# Designing a minibinder against a DUF5678 protein

The target is a DUF5678 domain-containing protein from the TACK group.

Target sequence: MTLVVKKVDERKLREFKAEAIRRGLTLSQAIEEAMDLWLSSRLLLTEADANNEAYAREKERLLKEHRGMYAVFAHARLVGVYATLDEVIAALKGIRPKHAVVVKVGEDKGGELEWWGGSTFL

Starting binder: QLKKILAKLAAAMAGGGNAKVKIYAKSSDDDDDGYSDLILILEYKNNRLHIFFYGVEADDESDEELYELLRFGLEAWEEAIKAAKNQ

This is the structural model for those sequences.
């Protein structure tokens, strides 16, 4: 499939081509790699939405039972509730997620969970 | 250096606003001195800390540096929470 792109920054394109050569890639292969990276960043934003939804589901219970503790969300679920940041870090090391949400229960002043609208700048 | 970046994060969090910090791995050689790899984003919004992990194939000391940066970011976040409570 042929792709034609106009009005591309010439200096940026030259540097992109040079990098493709350094990696042993054709220009087409480098463009495919860049597209994969760009598309996967949207998947990370989707995971962020799922983790925010998980927080919304658990928020009232956490406020009743775990005020003052840290709640960690990853992989679209509550990973755990912890008393210290050292425990939070250990948990994140153990599951190695692409995205996580951390909340200190009862310390958020907003009160409402807002949908985290995706910026694609990553 | 790193403490300066995290101090900016903490100051923004203490002001009650949104904050976003992008953390890049420094290249130690010159074959790509115009670019660094994005490894971590810490984004504070609506009293929640979002952590985005990027570009790290989990196989060596880059993971240790990543989690040390994360520790500093979480500590700055905790200080911002304390500052907000004292108002």
């Amino acid at each position: 499939m042929t792709l034609v792109v106009k009005k591309v920054d010439e200096r940026k394109l030259r540097e992109f081509k040079a990098e493709a050569i350094r990696r042993g890639l054709t220009l087409s292969q480098a463009i495919e790699e860049a597209m994969d990276l760009w598309l996967s960043s949207r998947l990370l934003l989707t995971e962020a939405d799922a983790n925010n939804e998980a927080y919304a589901r658990e928020k009232e219970r956490l406020l009743k039972e775990h005020r003052g503790m840290y709640a960690v969300f990853a992989h679209a679920r509550l990973v755990g509730v912890y008393a210290t940041l050292d425990e939070v870090i250990a948990a994140l090391k153990g599951i190695r997620p692409k995205h996580a949400v951390v909340v200190k229960v009862g310390e958020d002043k907003g009160g409402e969970l807002e949908w985290w609208g995706g910026s694609t700048f990553l | 250096q790193l403490k300066k970046i995290l101090a900016k994060l903490a100051a923004a969090m203490a002001g009650g606003g949104n904050a976003k910090v992008k953390i890049y791995a420094k290249s130690s050689d010159d074959d790509d001195d115009g670019y660094s790899d994005l490894i971590l984003i810490l984004e504070y919004k609506n009293n929640r800390l979002h952590i985005f992990f990027y570009g790290v194939e989990a196989d060596d000391e880059s993971d240790e540096e990543l989690y040390e940066l994360l520790r500093f970011g979480l500590e700055a976040w905790e200080e911002a929470i304390k500052a907000a409570k004292n108002q």

The structures and binding effects described here all come from prediction rather than measurement.

## R48Y

I'm curious: does R48Y hold the target more firmly than the starting design, our baseline? No, about as firmly, the prediction says. Arg48, on the binder's third strand, hydrogen-bonds to target Asn52 and rests against Tyr55, Val101 and Val103. Tyrosine keeps only the valines as the pose shifts, so the hydrogen bond seems dispensable. Arg48 stays.

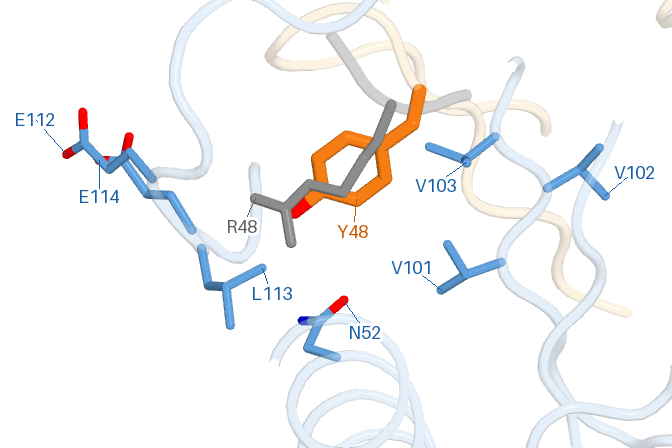
R48Y near target Asn52, Val101 and Val103, with the old side chain gray, the new one orange and target residues blue. Each close-up shows one of several predicted models, with close polar atoms joined by dashes; some don't hold up in repeat predictions, and the text doesn't count them.

## K22S and D63E

How would you describe the impact of K22S with D63E on binding? Negligible, the model suggests. On the binder's first strand, Ser22 gains a backbone hydrogen bond to target Thr120. On its second helix, Glu63 preserves aspartate's salt bridge to target Arg96. Binder Lys85 also nears target Lys104, and their like charges may offset the gains. Neither swap is kept.

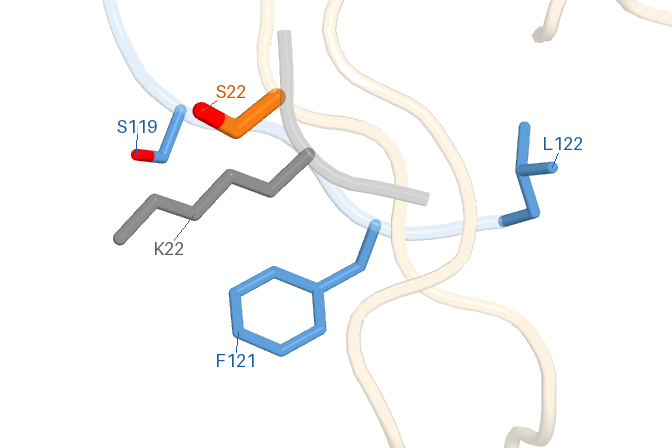
K22S beside target Ser119, Phe121 and Leu122.

## L49K

Would L49K be a step backward? Yes, predicted binding worsens sharply. Binder Leu49 pairs its backbone with target Val102, whereas the lysine candidate has no reliable placement. Lysine could form the same backbone bond, so the trouble may be a charge in nonpolar surroundings. Leu49 remains.

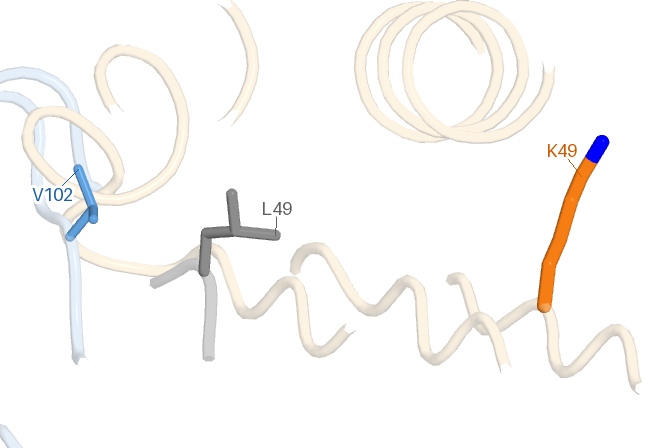
L49K overlaid on the earlier pose, beside target Val102.

## R48W

Would R48W tighten or loosen the grip? Neither, by prediction. In a shifted pose, tryptophan gives up arginine's hydrogen bond to target Asn52, keeps Tyr55, Val101 and Val103, and reaches Leu113. Extra nonpolar contact may simply replace the polar one. The baseline stands.

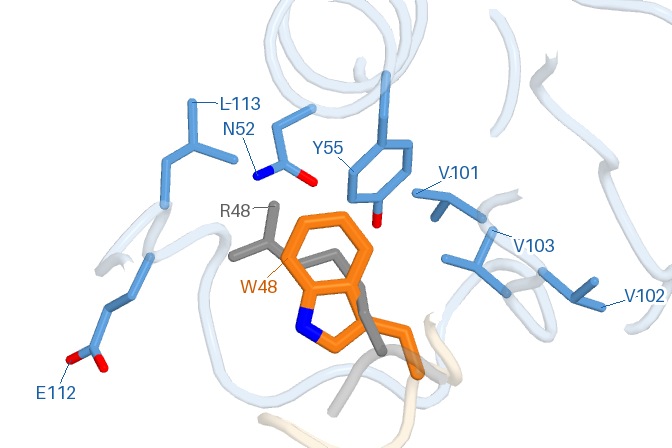
R48W among target Asn52, Tyr55, Val101, Val103 and Leu113.

## N46R

Does N46R leave the target more firmly bound? No, the computed hold is much the same. Asn46, in a binder loop, hydrogen-bonds to target Glu114. Arginine loses that bond and only grazes target Asp108 and Lys109, suggesting the bond is not essential. The swap is set aside.

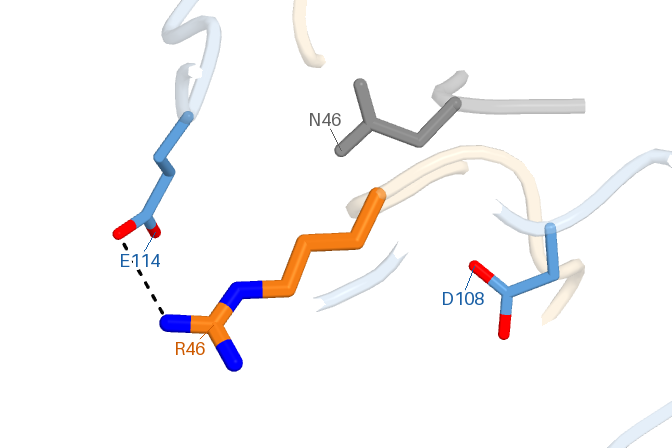
N46R near target Asp108 and Glu114.

## N46K

What impact does N46K have on binding? A negative one, the model indicates. Binder Asn46 reaches target Glu114, but with lysine the complex cannot be placed with confidence. Arginine was tolerated, so positive charge alone is no explanation, and the cause is unclear. Asn46 stays.

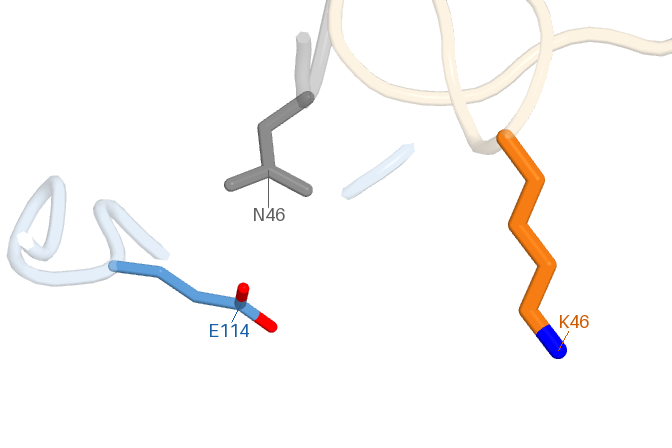
N46K overlaid on the earlier pose, near target Glu114.

## K45Q and F52L

Would K45Q with F52L set the binder back? No, the prediction is closer to standing still. Binder position 45, on the second strand, has no lasting target contact with either residue. On the third strand, Phe52 lies against target Ala48 and His99, while leucine meets Leu44 and His99 in a shifted pose. A ring seems optional here. Both swaps are dropped.

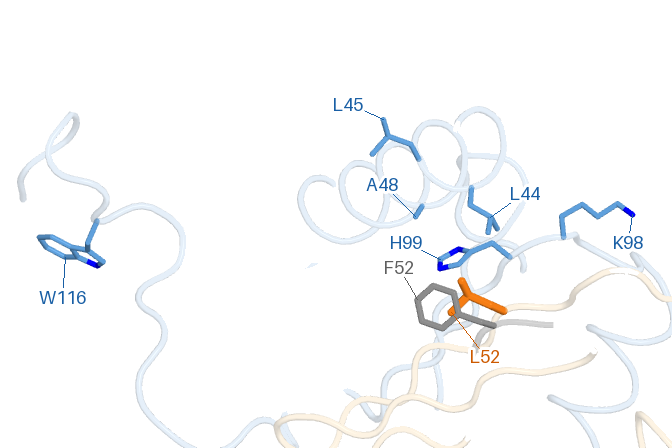
F52L near target Leu44, Ala48 and His99.

## I51L

Does I51L tighten the grip or loosen it? Neither, it is predicted. Both residues join the binder's third strand to target Ala100 through the backbone, which may be why the similar side chains are interchangeable. The pose shifts and binder Arg48 leaves target Val101, without evident cost. Ile51 is retained.

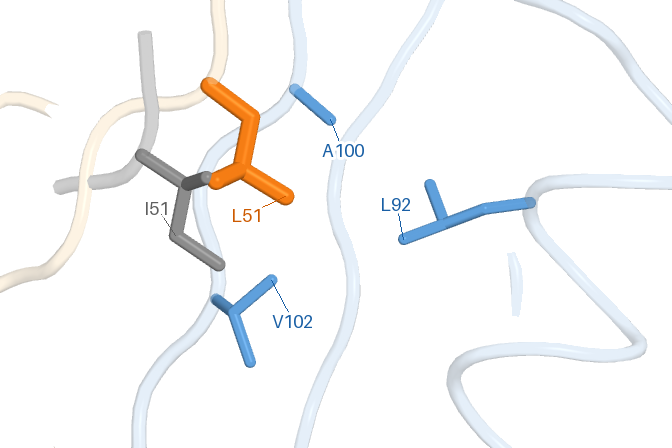
I51L near target Leu92, Ala100 and Val102.

## N46G and E78K

I wonder, do N46G and E78K secure the target more firmly? No, far less firmly, in the prediction. In the baseline, binder Asn46 hydrogen-bonds to target Glu114, and Glu78, on the second helix, hydrogen-bonds to target Tyr70 and touches Leu85. The candidate yields no trustworthy pose. Glycine might make the loop too flexible, but the effects cannot be separated. Neither swap survives.

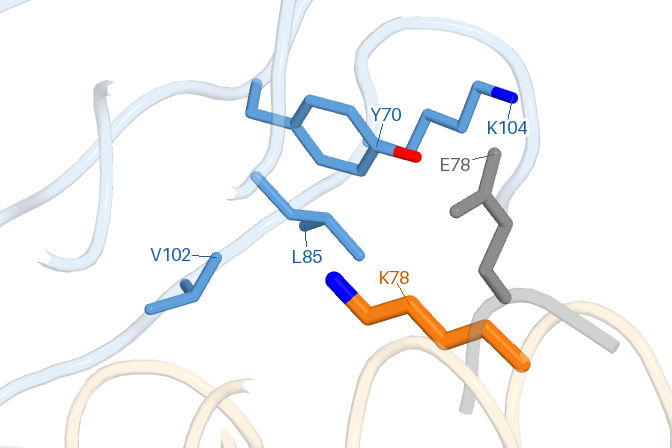
E78K overlaid on the earlier pose, near target Tyr70 and Leu85.

## F52L and F53Q

How would you rate the effect of F52L with F53Q? Negligible, as modelled. Binder Leu52 again trades target Ala48 for Leu44. Gln53 loses phenylalanine's side-chain contact with target Pro97 and Lys98 but keeps the backbone bond to Lys98, hinting that strand pairing matters more than the ring. The baseline is unchanged.

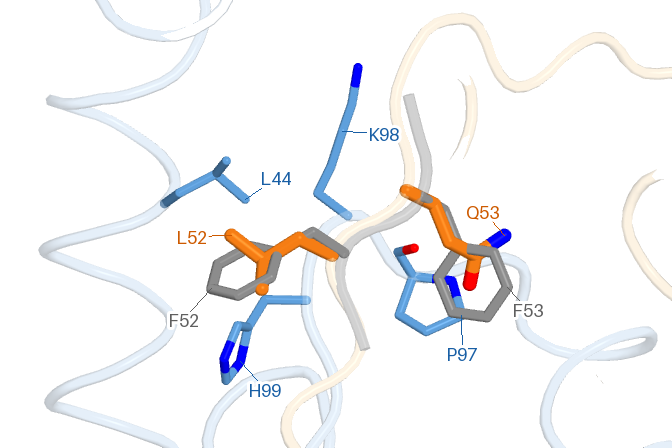
F52L and F53Q near target Leu44, Pro97, Lys98 and His99, with the old binder overlaid on the new pose.

## F52Y and D63E

Are F52Y and D63E a step backward? No, predicted binding stays about level. Binder Tyr52 keeps target His99 and exchanges Ala48 for Leu44, while Glu63 maintains the salt bridge to target Arg96. Both swaps largely conserve the original chemistry, and neither is adopted.

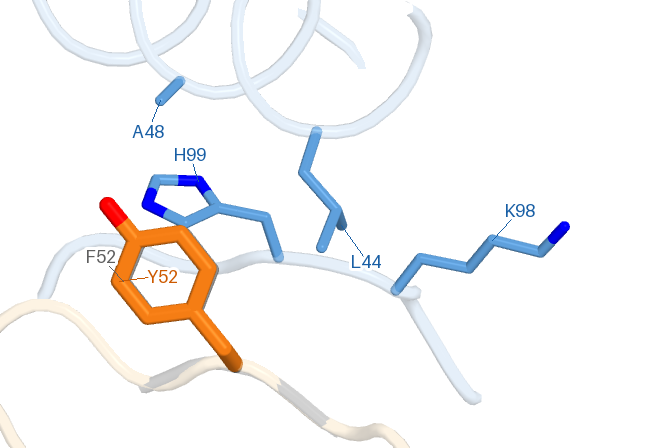
F52Y near target Leu44, Ala48 and His99, with the old binder overlaid on the new pose.

## L70I

Would L70I tighten or loosen the hold? Tighten it, the model predicts. On the binder's second helix, either residue only brushes target Leu92. The gains appear elsewhere: binder His50 settles against target His99 and Val101, and binder Leu74 against Val102. Isoleucine branches closer to the backbone, which may adjust how the helix and strand sit. This becomes the baseline.

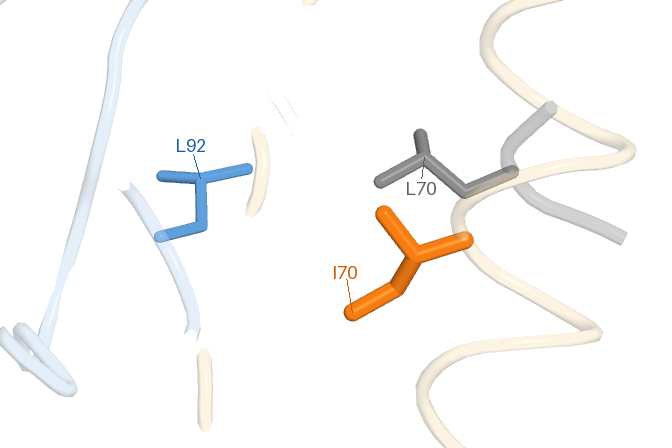
L70I beside target Leu92.

## N46T and D63E

Do N46T and D63E bind the target more firmly than this baseline? No, less firmly, by prediction. Binder Asn46 now has a backbone hydrogen bond to target Lys109, which threonine reduces to simple contact. The pose shifts, and binder Asn47 loses its hydrogen bond to target Glu107 while gaining one to Lys104. Glu63 still pairs with target Arg96, so the loop is the likelier, though unproven, cause. Both swaps are discarded.

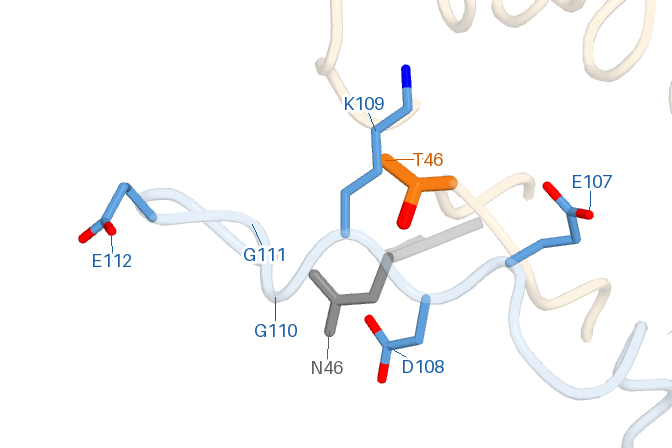
N46T beside the target loop from Glu107 to Glu112.

## N47Q and L49F

What do N47Q and L49F do to binding? They are predicted to harm it greatly. Binder Asn47 hydrogen-bonds to the backbone of target Glu107 and touches Asp108 and Lys109, while Leu49 pairs with target Val102. The candidate finds no dependable binding position. Both replacements are larger, so either might crowd the site. The baseline holds.

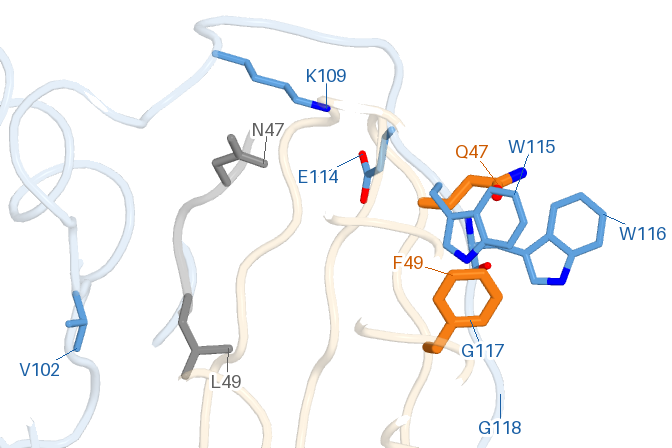
N47Q and L49F overlaid on the earlier pose, near target Val102, Lys109 and Trp115.

## E57K

Would E57K be a step backward? No, more like marking time, the model suggests. Glu57, in a binder loop, only skims target Arg96, and lysine makes no persistent target contact. The position is probably too peripheral for charge reversal to matter. Glu57 stays.

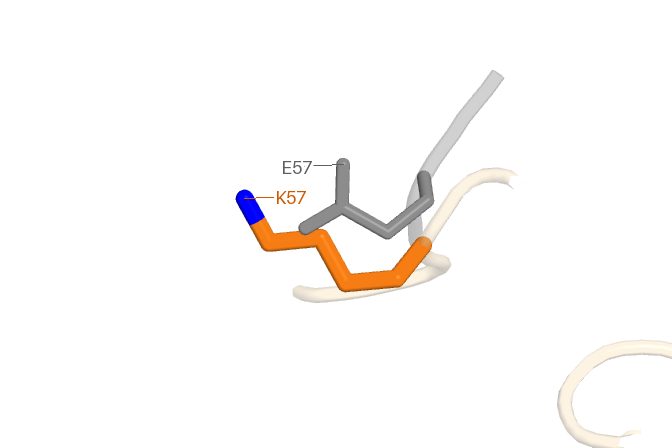
E57K, with no target residue close enough to draw.

## F52Y and E78K

Would F52Y with E78K tighten or loosen the grip? The prediction is a tighter grip. Binder Tyr52 keeps target Ala48 and His99 but leaves Leu44. Lys78 stays against target Leu85 without glutamate's hydrogen bond to Tyr70, and binder Glu64 loses its salt bridge to target Lys93. These losses do not explain the gain, and neither swap is isolated. Both enter the baseline, showing that Lys78 can be accommodated despite its earlier pairing with Gly46.

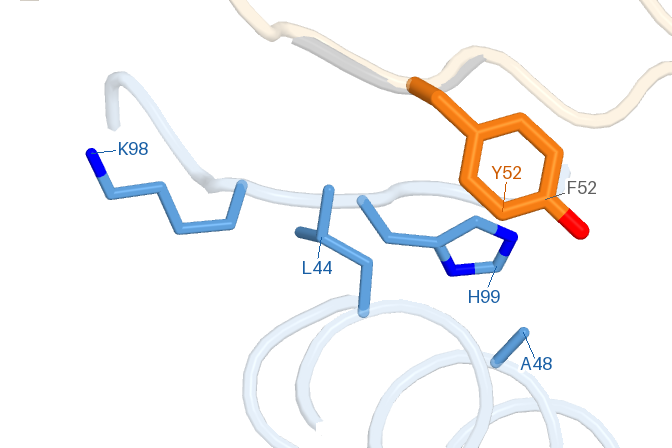
F52Y near target Leu44, Ala48 and His99.

## W77M

I'm curious whether W77M leaves the target more firmly held. Yes, according to the prediction. Trp77, on the binder's second helix, touches target Tyr70, Val102, Val103 and Lys104, while methionine keeps only Tyr70. However, binder Ile70 gains target Ile89, and binder Ile81 gains Glu107. A slimmer, flexible side chain may let the helix seat better. Met77 is carried forward.

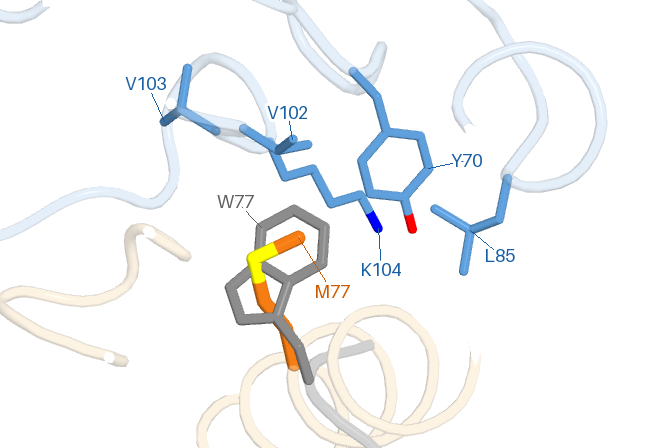
W77M among target Tyr70, Val102, Val103 and Lys104.

## N46D and H50N

How would you describe the impact of N46D with H50N? Positive, as computed. Binder Asp46 loses asparagine's backbone bond to target Lys109 and only skirts that loop. On the third strand, Asn50 gives up histidine's contact with target Val101 but hydrogen-bonds to Asn52 as well as His99. An amide can both donate and accept hydrogen bonds, a plausible advantage here, though either swap could be responsible. Both join the baseline.

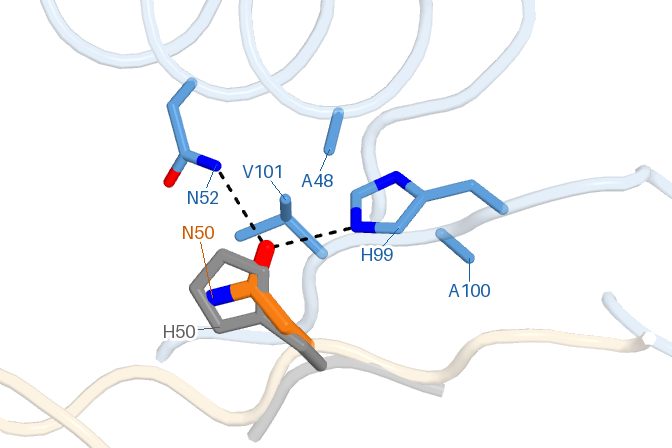
H50N near target Asn52, His99 and Val101.

## I81L and K82E

Would I81L with K82E set the binder back? No, predicted binding hardly moves. On the binder's second helix, Leu81 keeps isoleucine's contact with target Lys104 and adds Glu107, while position 82 has no stable target contact either way. Binder Lys85 approaches the like-charged target Lys104, perhaps cancelling any benefit. Neither swap is kept.

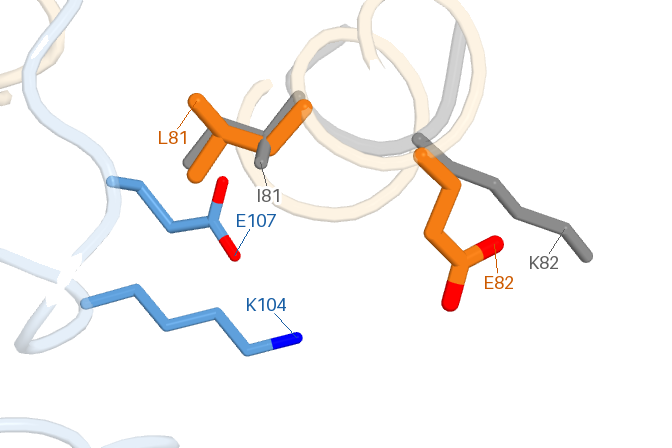
I81L and K82E near target Lys104 and Glu107.

## What this target wants

The best design carries N46D, H50N, F52Y, L70I, W77M and E78K. It is predicted to bind far better than the start, with a confidently modelled interface.

Final binder: QLKKILAKLAAAMAGGGNAKVKIYAKSSDDDDDGYSDLILILEYKDNRLNIYFYGVEADDESDEELYELIRFGLEAMKEAIKAAKNQ

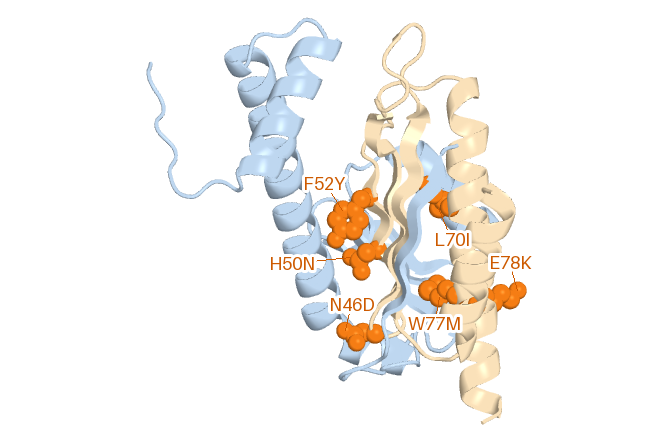
The final complex, with the target pale blue, the binder pale orange and the changed side chains as orange spheres.

The predictions favor backbone pairing along two stretches of the target. Binder Leu49, Ile51 and Phe53 pair with target Val102, Ala100 and Lys98, while the binder's first strand follows the target's tail from Glu114 to Leu122. Along the third strand, they favor leucine at 49, an aliphatic residue at 51 and, tentatively, asparagine at 50 facing target Asn52 and His99. Position 48 accepts arginine or a large aromatic, and 52 accepts an aromatic or leucine.

On the second helix, they favor nonpolar contact with target Tyr70, Leu85, Ile89, Leu92 and Val102, supplied by binder Tyr67, Ile70, Leu74 and Met77. Fit seems to matter more than bulk. Around this patch, the final model has acidic binder residues at 63 and 64 meeting target Arg96 and Lys93, and binder Arg71 meeting target Asp86.

The predictions argue against lysine at binder position 46 or 49. They also urge caution with glycine or threonine at 46 and larger residues at 47 and 49, although those swaps appear only in pairs.